# Shaping a minibinder against a GIY-YIG domain protein

Let us begin with the surface the binder covers. It belongs to a GIY-YIG domain-containing protein from Bacillota, and it is built from helices, with strand and loop residues alongside. Aliphatic and aromatic side chains lie there among polar ones, and across them sits a helical minibinder of 63 residues.

The target sequence is: MKIKFFEKNGVIDEKAIMAGVYQFKIGLVGDEEDNYLLLYIGESYSMIQRCGFHLYNIFQNPTYFGLSHKHLTNDKLQLIVEIYESISFEKEISNEERDKILRDKEREVIIEKQPLSQCSANDDLRENRVEIVGSAIEQLLNKQ

The binder starts as: MSDIEKALQELNKALELDIEEVGKLTMADTDKLFDISMAFANGGSKEEALKKLAEVFEAAKKR

The two are predicted to dock like this:
């Protein structure tokens, strides 16, 4: 599996060090990004830090985002980690207000975009997520 | 070339990752990323933050 980590047009998106909403997408290497599957939407005070932690977890247990070991070892697949929306905060805003802004924006995007592996720590939802994501990836691979 | 542009080029190179290189990341690396990001958020230099981020990923790739 190839990985684009906050890369846009061959250049790092420096806004990745900021707070904001980020997304994980998976598709075929060299395919149009519009054909990529949206796996996960999240929020953080630092998108690059949080997504680094997610990469660590995906390697430890790929079912974390509905992936499997066969996907990680498949060089036809590419994972894209990118900014959805960076957010700048005024210095005098409270941590509680920042948390609310980030969570509200994350929820808005999740509702609109319907990511395939957006299930929480519920084990039953995790098993369904692996089936849903796995089936969708097989459809992409079979369209070649 | 500005110091920020140089730091961006170094970070861009550091972030050319594959799954083998991701497997070299540790929890300690993610703690460093957090500390760097918080220093930037608290009024630190963007250039310094970008350079330190590049160092974390380059060190991980060399393990």
């Amino acid at each position: 599996m190839k990985i684009k980590f906050f890369e846009k047009n061959g250049v790092i998106d420096e806004k990745a060090i900021m707070a904001g909403v980020y997304q994980f997408k998976i598709g075929l290497v060299g395919d149009e990004e519009d054909n990529y599957l949206l796996l996960y939407i999240g929020e953080s005070y630092s998108m690059i830090q949080r997504c680094g932690f997610h990469l660590y977890n995906i390697f430890q247990n790929p079912t974390y985002f509905g992936l499997s070991h066969k996907h990680l070892t498949n060089d036809k697949l590419q994972l894209i980690v990118e900014i959805y929306e960076s957010i700048s905060f005024e210095k005098e805003i409270s941590n509680e207000e920042r948390d609310k802004i980030l969570r509200d924006k994350e929820r808005e995007v999740i509702i609109e975009k319907q990511p395939l592996s957006q299930c929480s720590a519920n084990d039953d939802l995790r098993e369904n997520r692996v089936e849903i994501v796995g089936s969708a990836i097989e459809q992409l691979l079979n369209k070649q | 070339m500005s110091d920020i542009e140089k730091a961006l080029q170094e970070l861009n190179k550091a972030l050319e990752l594959d799954i083998e290189e991701v497997g070299k990341l540790t929890m300690a690396d993610t703690d460093k990323l957090f500390d760097i990001s918080m220093a930037f958020a608290n009024g630190g230099s963007k250039e310094e933050a970008l350079k330190k981020l590049a160092e974390v990923f380059e060190a991980a790739k060399k393990r």

Every structure and every change in binding described here comes from prediction, and none from measurement. Each step mutates the parent sequence, meaning the best design so far, and is compared with it. Mutations always belong to the binder.

## 1. L17H and L33M

We start with L17, a loop residue resting on the target's F5, and L33 in helix 3, which lies against the target's Q49. With histidine and methionine in their places, the design is predicted to bind worse, and the parent sequence stays.

The variant cannot be placed reliably on the target. A polar histidine may suit the phenyl ring less well than leucine does, but either mutation could be responsible.

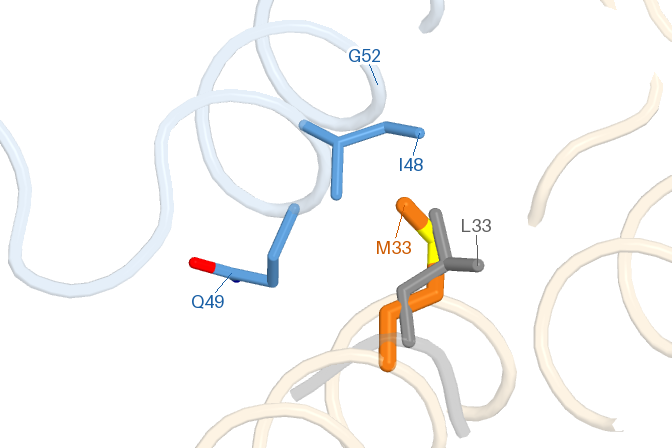
L33M is shown with the old side chain in gray, the new one in orange, and target residues I48, Q49 and G52 in blue. Dashes in these pictures mark polar contacts in a single prediction; a bond that most other predictions lack is treated as absent in the text.

## 2. K46L and K51R

Both mutations fall in helix 4, where K46 forms a salt bridge with the target's E14 and K51 has no lasting contact with the target. The pair is predicted to improve binding, and both enter the parent sequence.

L46 only grazes target E14 and I17, R51 still has no steady partner, and the binder's L50 loses its packing against target I17. These contacts do not explain the gain, though they suggest the salt bridge is dispensable.

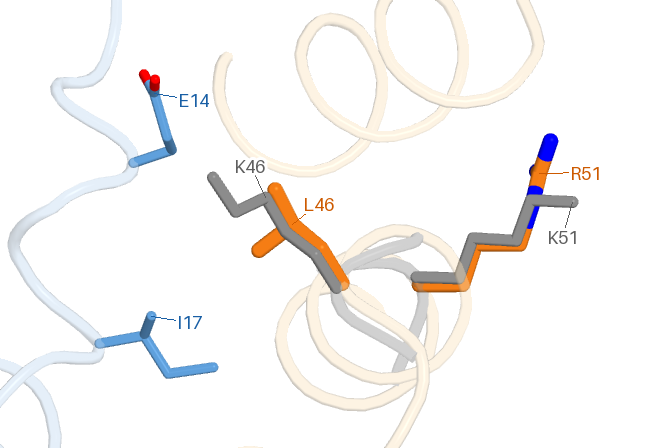
K46L and K51R are shown with target residues E14 and I17.

## 3. L17F and M27P

In this parent sequence, L17 just brushes the target's I3 and L55, while M27 in helix 3 lies on the target's F53 and Y56. Introducing phenylalanine and proline together is predicted to impair binding, so the variant is set aside.

F17 settles against target I3, F5 and L55, whereas P27 keeps target Y56 but loses F53. That loss may outweigh the added packing, although this step cannot separate the mutations.

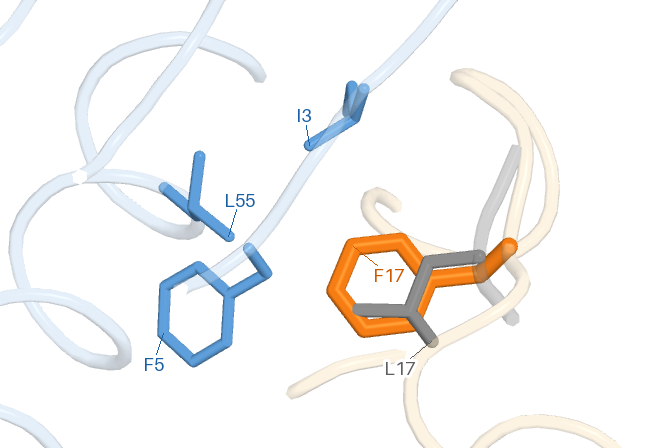
L17F is shown with target residues I3, F5 and L55.

## 4. L8F and F40A

Here L8, in helix 1 against the target's E14, gains a ring, and F40, in helix 3 against the target's I17, loses one. The variant is predicted to bind far more weakly and is dropped.

No trustworthy arrangement of the complex emerges. Alanine probably leaves target I17 less covered, and the extra bulk at binder position 8 may add to the cost.

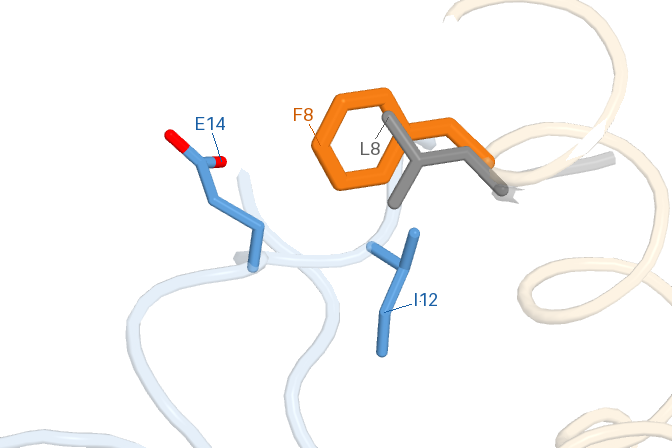
L8F appears beside target residues I12 and E14.

## 5. G23M and S37Y

G23 in helix 2 makes glancing contact with the target's F59, and S37 in helix 3 hydrogen-bonds to the target's S46. Enlarging both is predicted to be severely damaging, and we keep the parent sequence.

The binder's position becomes uncertain. Tyrosine carries its hydroxyl much farther from the backbone than serine does, so it probably cannot keep the hydrogen bond, and either large side chain could crowd the interface.

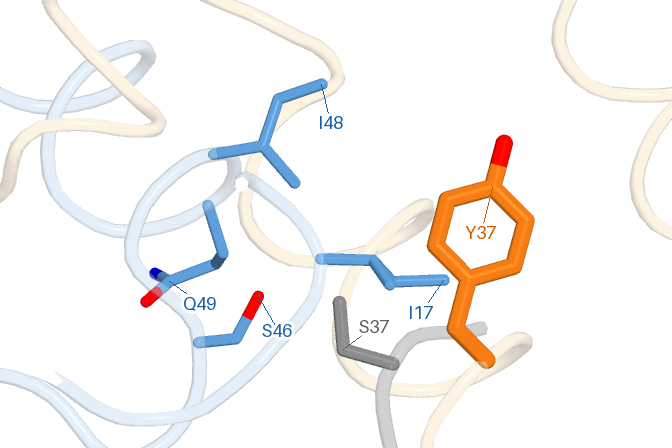
S37Y, with the variant overlaid on the earlier design's pose, is shown among target residues I17, S46, I48 and Q49.

## 6. L17S

Now a single mutation puts serine in place of the loop leucine that skims the target's I3 and L55. Binding is predicted to be much worse, so leucine stays.

There is no dependable model of the new contacts. Still, the loss belongs to this position alone, which suggests that even a lightly touching nonpolar side chain matters here, whether by covering the target or by supporting the loop.

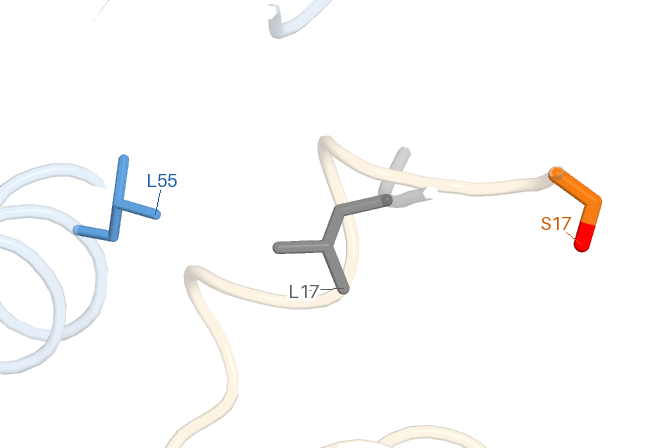
L17S is shown near target L55, with the variant laid onto the earlier design's pose.

## 7. L25M and F40M

L25, in a loop, lightly touches the target's G52, L55 and Y56, and F40 leans on the target's I17. Methionine at both positions is predicted to impair binding greatly, and neither is kept.

How this variant sits is unresolved. Both side chains remain nonpolar, so shape or rigidity seems to matter at one position at least.

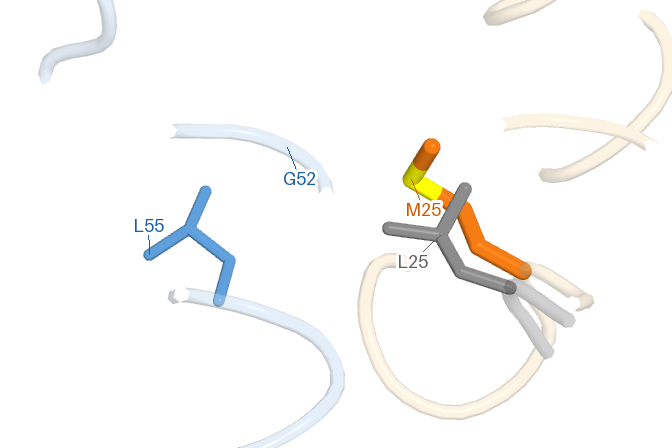
L25M is drawn with target residues G52 and L55.

## 8. L25D and F40L

At the same sites, aspartate replaces the leucine near target G52, L55 and Y56, and leucine replaces the ring on target I17. This design is predicted to bind far worse, leaving the parent sequence unchanged.

Its placement is too doubtful to read contacts from. Burying a charge beside nonpolar residues is generally costly, and leucine may not reproduce the broad face of phenylalanine.

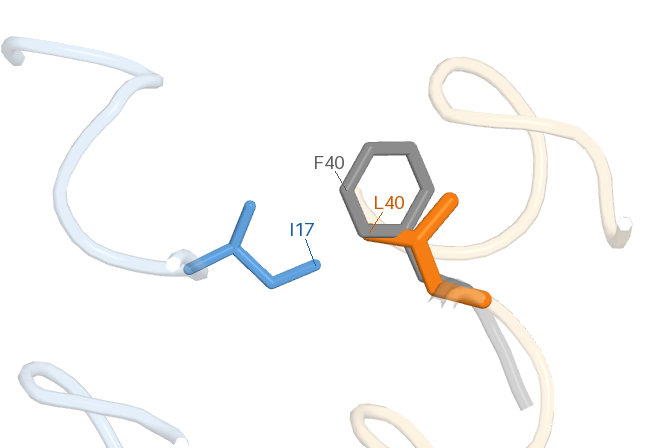
F40L is shown against target I17, with the variant superimposed on the earlier design's pose.

## 9. L25E and F40W

This time L25, at the edge of target G52, L55 and Y56, becomes glutamate, while F40, on target I17, grows into tryptophan. The combination is predicted to be highly damaging and is discarded.

Again the binder has no convincing position. The charge, the larger ring or both may be at fault, since these positions have changed together.

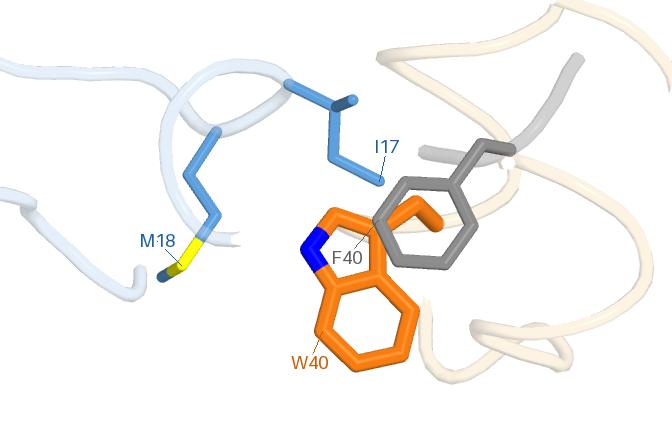
F40W is shown with target residues I17 and M18.

## 10. L50R and L53W

Turn to helix 4, where L50 grazes the target's E14 and L53 nestles against the target's I17 and I48. With arginine and tryptophan there, the binder is predicted to bind much more weakly, so both leucines remain.

Arginine could in principle pair with target E14, but no reliable structure shows it. One plausible reading is that tryptophan is too large for the space L53 fills.

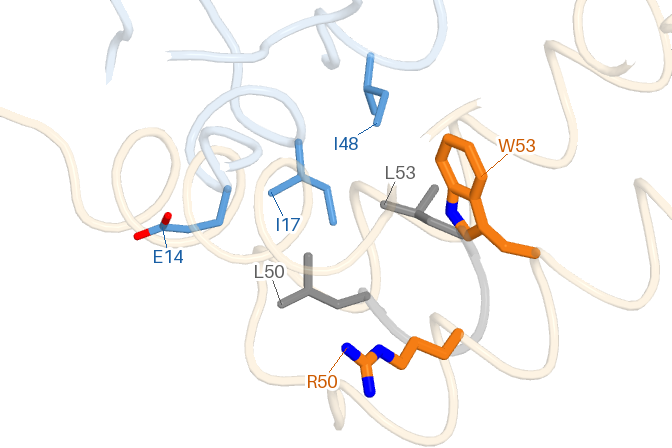
L53W and L50R are shown with target residues E14, I17 and I48, with the variant laid onto the earlier design's pose.

## 11. L17F and V22A

L17, in faint contact with target I3 and L55, becomes phenylalanine, and V22 in helix 2, resting on target L55, becomes alanine. The result is predicted to bind far more tightly, and both mutations join the parent sequence.

F17 lies against target I3, F5 and L55, and A22 still meets that same leucine. The binder's I19 gains contacts with target M1, I3 and I58, although L8 loses its packing on target E14, and M27 on target Y56. Perhaps the smaller alanine lets the ring and helix 2 settle together onto this hydrophobic patch.

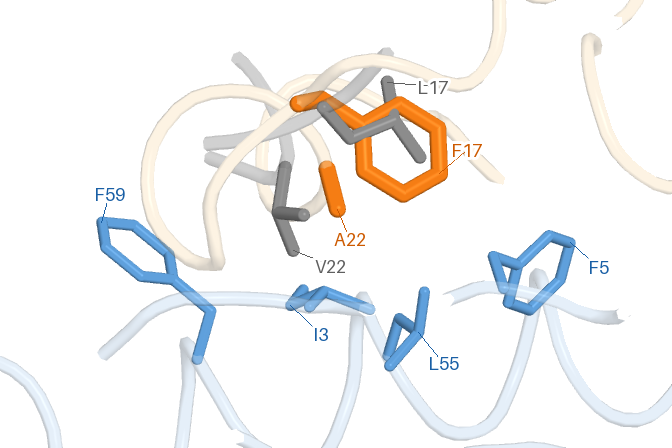
L17F and V22A are shown with target residues I3, F5, L55 and F59.

## 12. A49L

A49 in helix 4 only just reaches the target's I17. Extending it to leucine is predicted to be strongly damaging, and alanine is retained.

The complex cannot be modelled with confidence. The binder's F40 and L53 already lie against target I17, so there may be no room for more. A light contact need not mean an empty pocket.

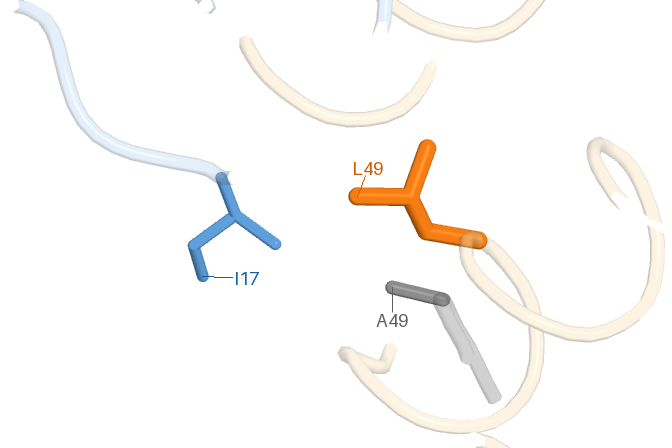
A49L is drawn beside target I17.

## 13. F17L and S37M

F17, lying on target I3, F5 and L55, returns to leucine, and S37 trades its hydrogen-bonding hydroxyl at target S46 for a methionine side chain. These mutations are predicted to impair binding sharply and are not carried forward.

The new contacts are uncertain. Leucine probably covers less of the hydrophobic patch, and methionine cannot replace the serine's bond, but we cannot divide the loss between them.

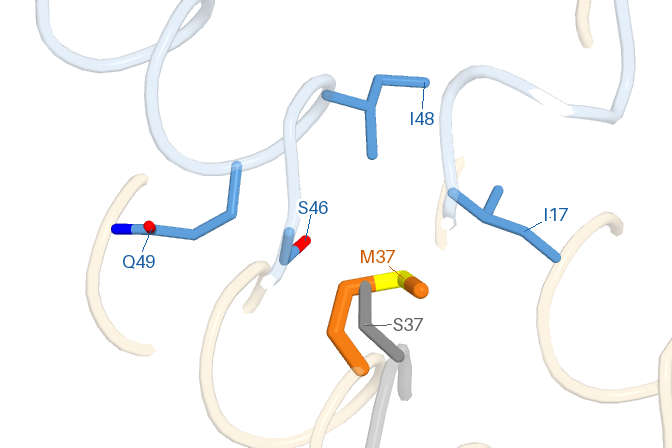
S37M is shown among target residues I17, S46, I48 and Q49.

## 14. I19L and L46V

I19 in helix 2 touches the target's M1, I3, L55, I58, F59 and L72, and its backbone hydrogen-bonds to that of target M1. L46 merely brushes target E14. With leucine and valine substituted, the design is predicted to bind much worse, and the parent sequence stands.

No clear binding geometry results. Position 19 is the likelier cause, because moving a branch point can spoil a closely surrounded fit, though valine's low helix propensity could also count.

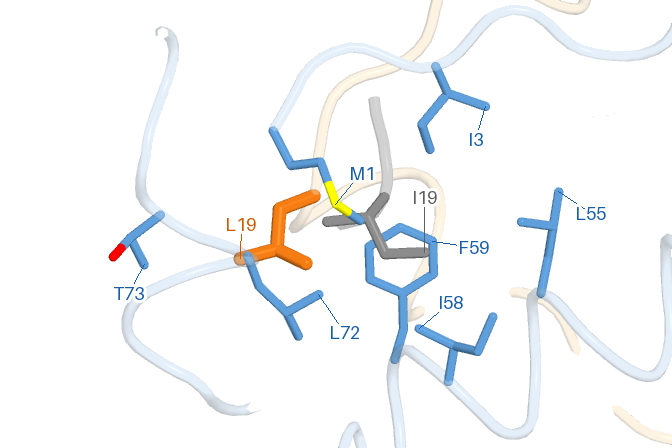
I19L is shown with target residues M1, I3, L55, I58, F59, L72 and T73.

## 15. M27P

M27, early in helix 3, now rests on the target's F53 alone. Proline here is predicted to be advantageous and becomes part of the parent sequence.

P27 contacts both target F53 and Y56. Its compact ring probably suits those aromatic faces, and proline is generally easiest to accommodate near a helix's start.

Notice that this design differs from the variant in step 3 only by V22A. Alongside F17 and P27, then, the predictions favor alanine over valine, perhaps because it alters how the binder seats.

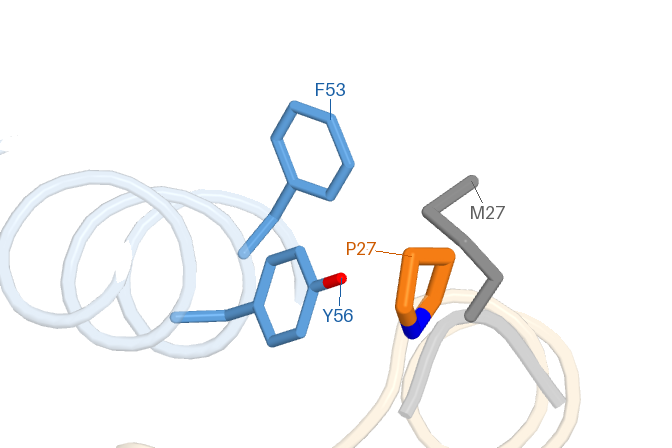
M27P is shown with target residues F53 and Y56.

## 16. F40A

F40, on the target's I17, is now shortened to alanine with no accompanying mutation. The variant is predicted to bind more weakly, so phenylalanine stays.

A40 scarcely reaches target I17, which points to lost hydrophobic packing. The drop is smaller than in step 4, but that step also included L8F and had a different parent sequence.

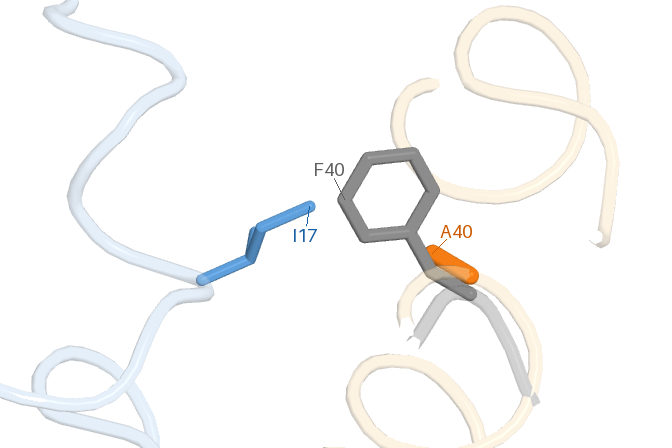
F40A appears beside target I17.

## 17. P27E

Glutamate replaces the proline lying against the target's F53 and Y56. This mutation is predicted to be very damaging, and we keep proline.

E27 makes only slight contact with target F53 and no longer rests on Y56. A carboxylate prefers water, so it is probably a poor partner for these aromatic faces.

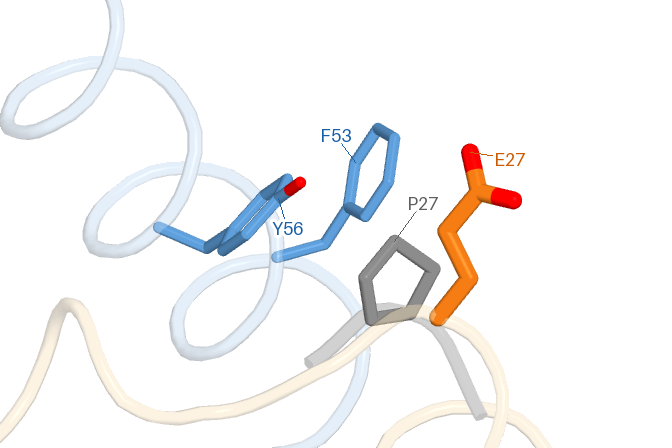
P27E is drawn with target residues F53 and Y56.

## 18. S2T and F17K

S2, in a loop at the binder's N terminus, has no persistent target contact, whereas F17 covers target I3, F5 and L55. With threonine and lysine, the design is predicted to bind far worse and is set aside.

Neither new residue holds a contact, and the binder shifts. Its L15 leaves target F5, and I19 loses both its packing and its backbone hydrogen bond with target M1. A charge at the hydrophobic patch is the likely cause, though S2T is not tested separately.

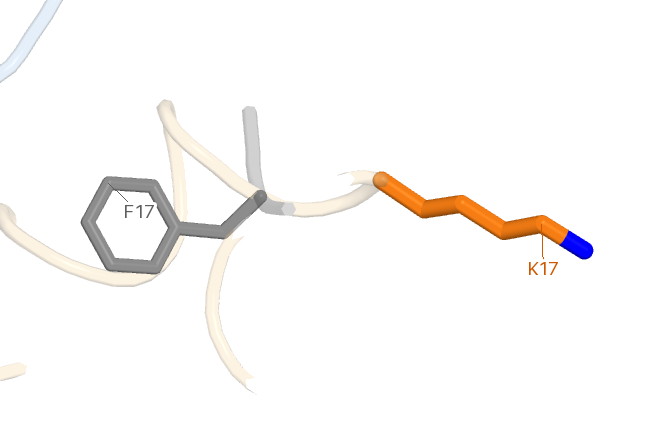
F17K is shown with the old binder laid onto the new pose and no target residue close enough to draw.

## 19. P27R

The proline on target F53 and Y56 now becomes arginine. The mutation is predicted to impair binding severely, and the parent sequence is unchanged.

R27 still lies against target F53 but not Y56, and the binder's I19 loses its contact with target I58. Arginine can interact well with aromatic rings, yet this site seems to prefer a compact, uncharged side chain.

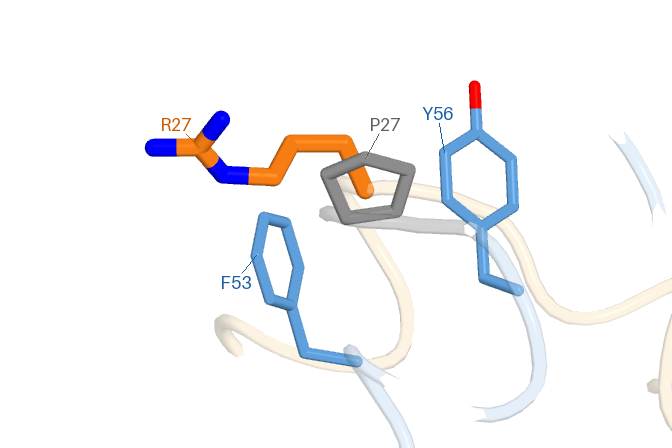
P27R is shown beside target residues F53 and Y56.

## What this target wants from a binder

The best design is the one from step 15, carrying L17F, V22A, M27P, K46L and K51R. It is predicted to bind far better than the starting design, and its interface is modelled with confidence.

Its sequence is: MSDIEKALQELNKALEFDIEEAGKLTPADTDKLFDISMAFANGGSLEEALRKLAEVFEAAKKR

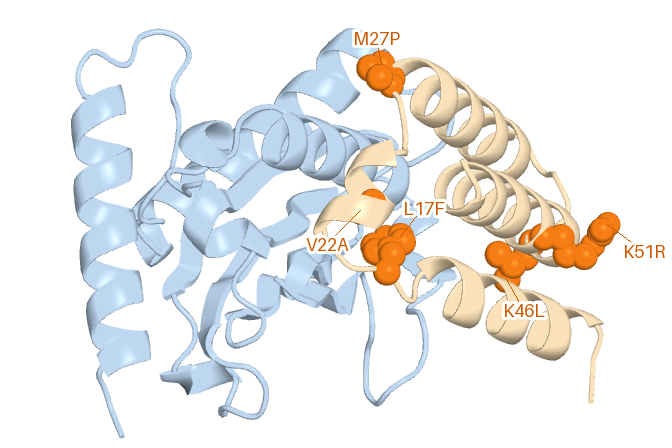
The whole final complex is shown with the target in pale blue, the binder in pale orange, and side chains that differ from the start as orange spheres.

The predictions favor close hydrophobic coverage of the target patch around I3, F5 and L55. The binder supplies it with phenylalanine at 17, isoleucine at 19 and a small alanine at 22, with I19 also bonding to the backbone of target M1. At target F53 and Y56, they favor proline at binder position 27, provided A22 accompanies F17.

Around target I17 and I48, they favor keeping the binder's F40, its small A49 and probably L53. They also support L25 beside target G52 and the small, hydrogen-bonding S37 at target S46, although the evidence for binder positions 19, 25, 37 and 53 comes only from paired mutations. Helix 1 covers target I12 through L8, L11, N12 and L15, a region left largely untested.

The predictions disfavor polar or charged residues at binder position 17, either charge at 27, loss of the ring at 40 and extra bulk at 49, and possibly bulk at 37 and 53 as well. On this surface they reward nonpolar side chains of a fitting size and shape, and simply adding hydrophobic bulk is not enough.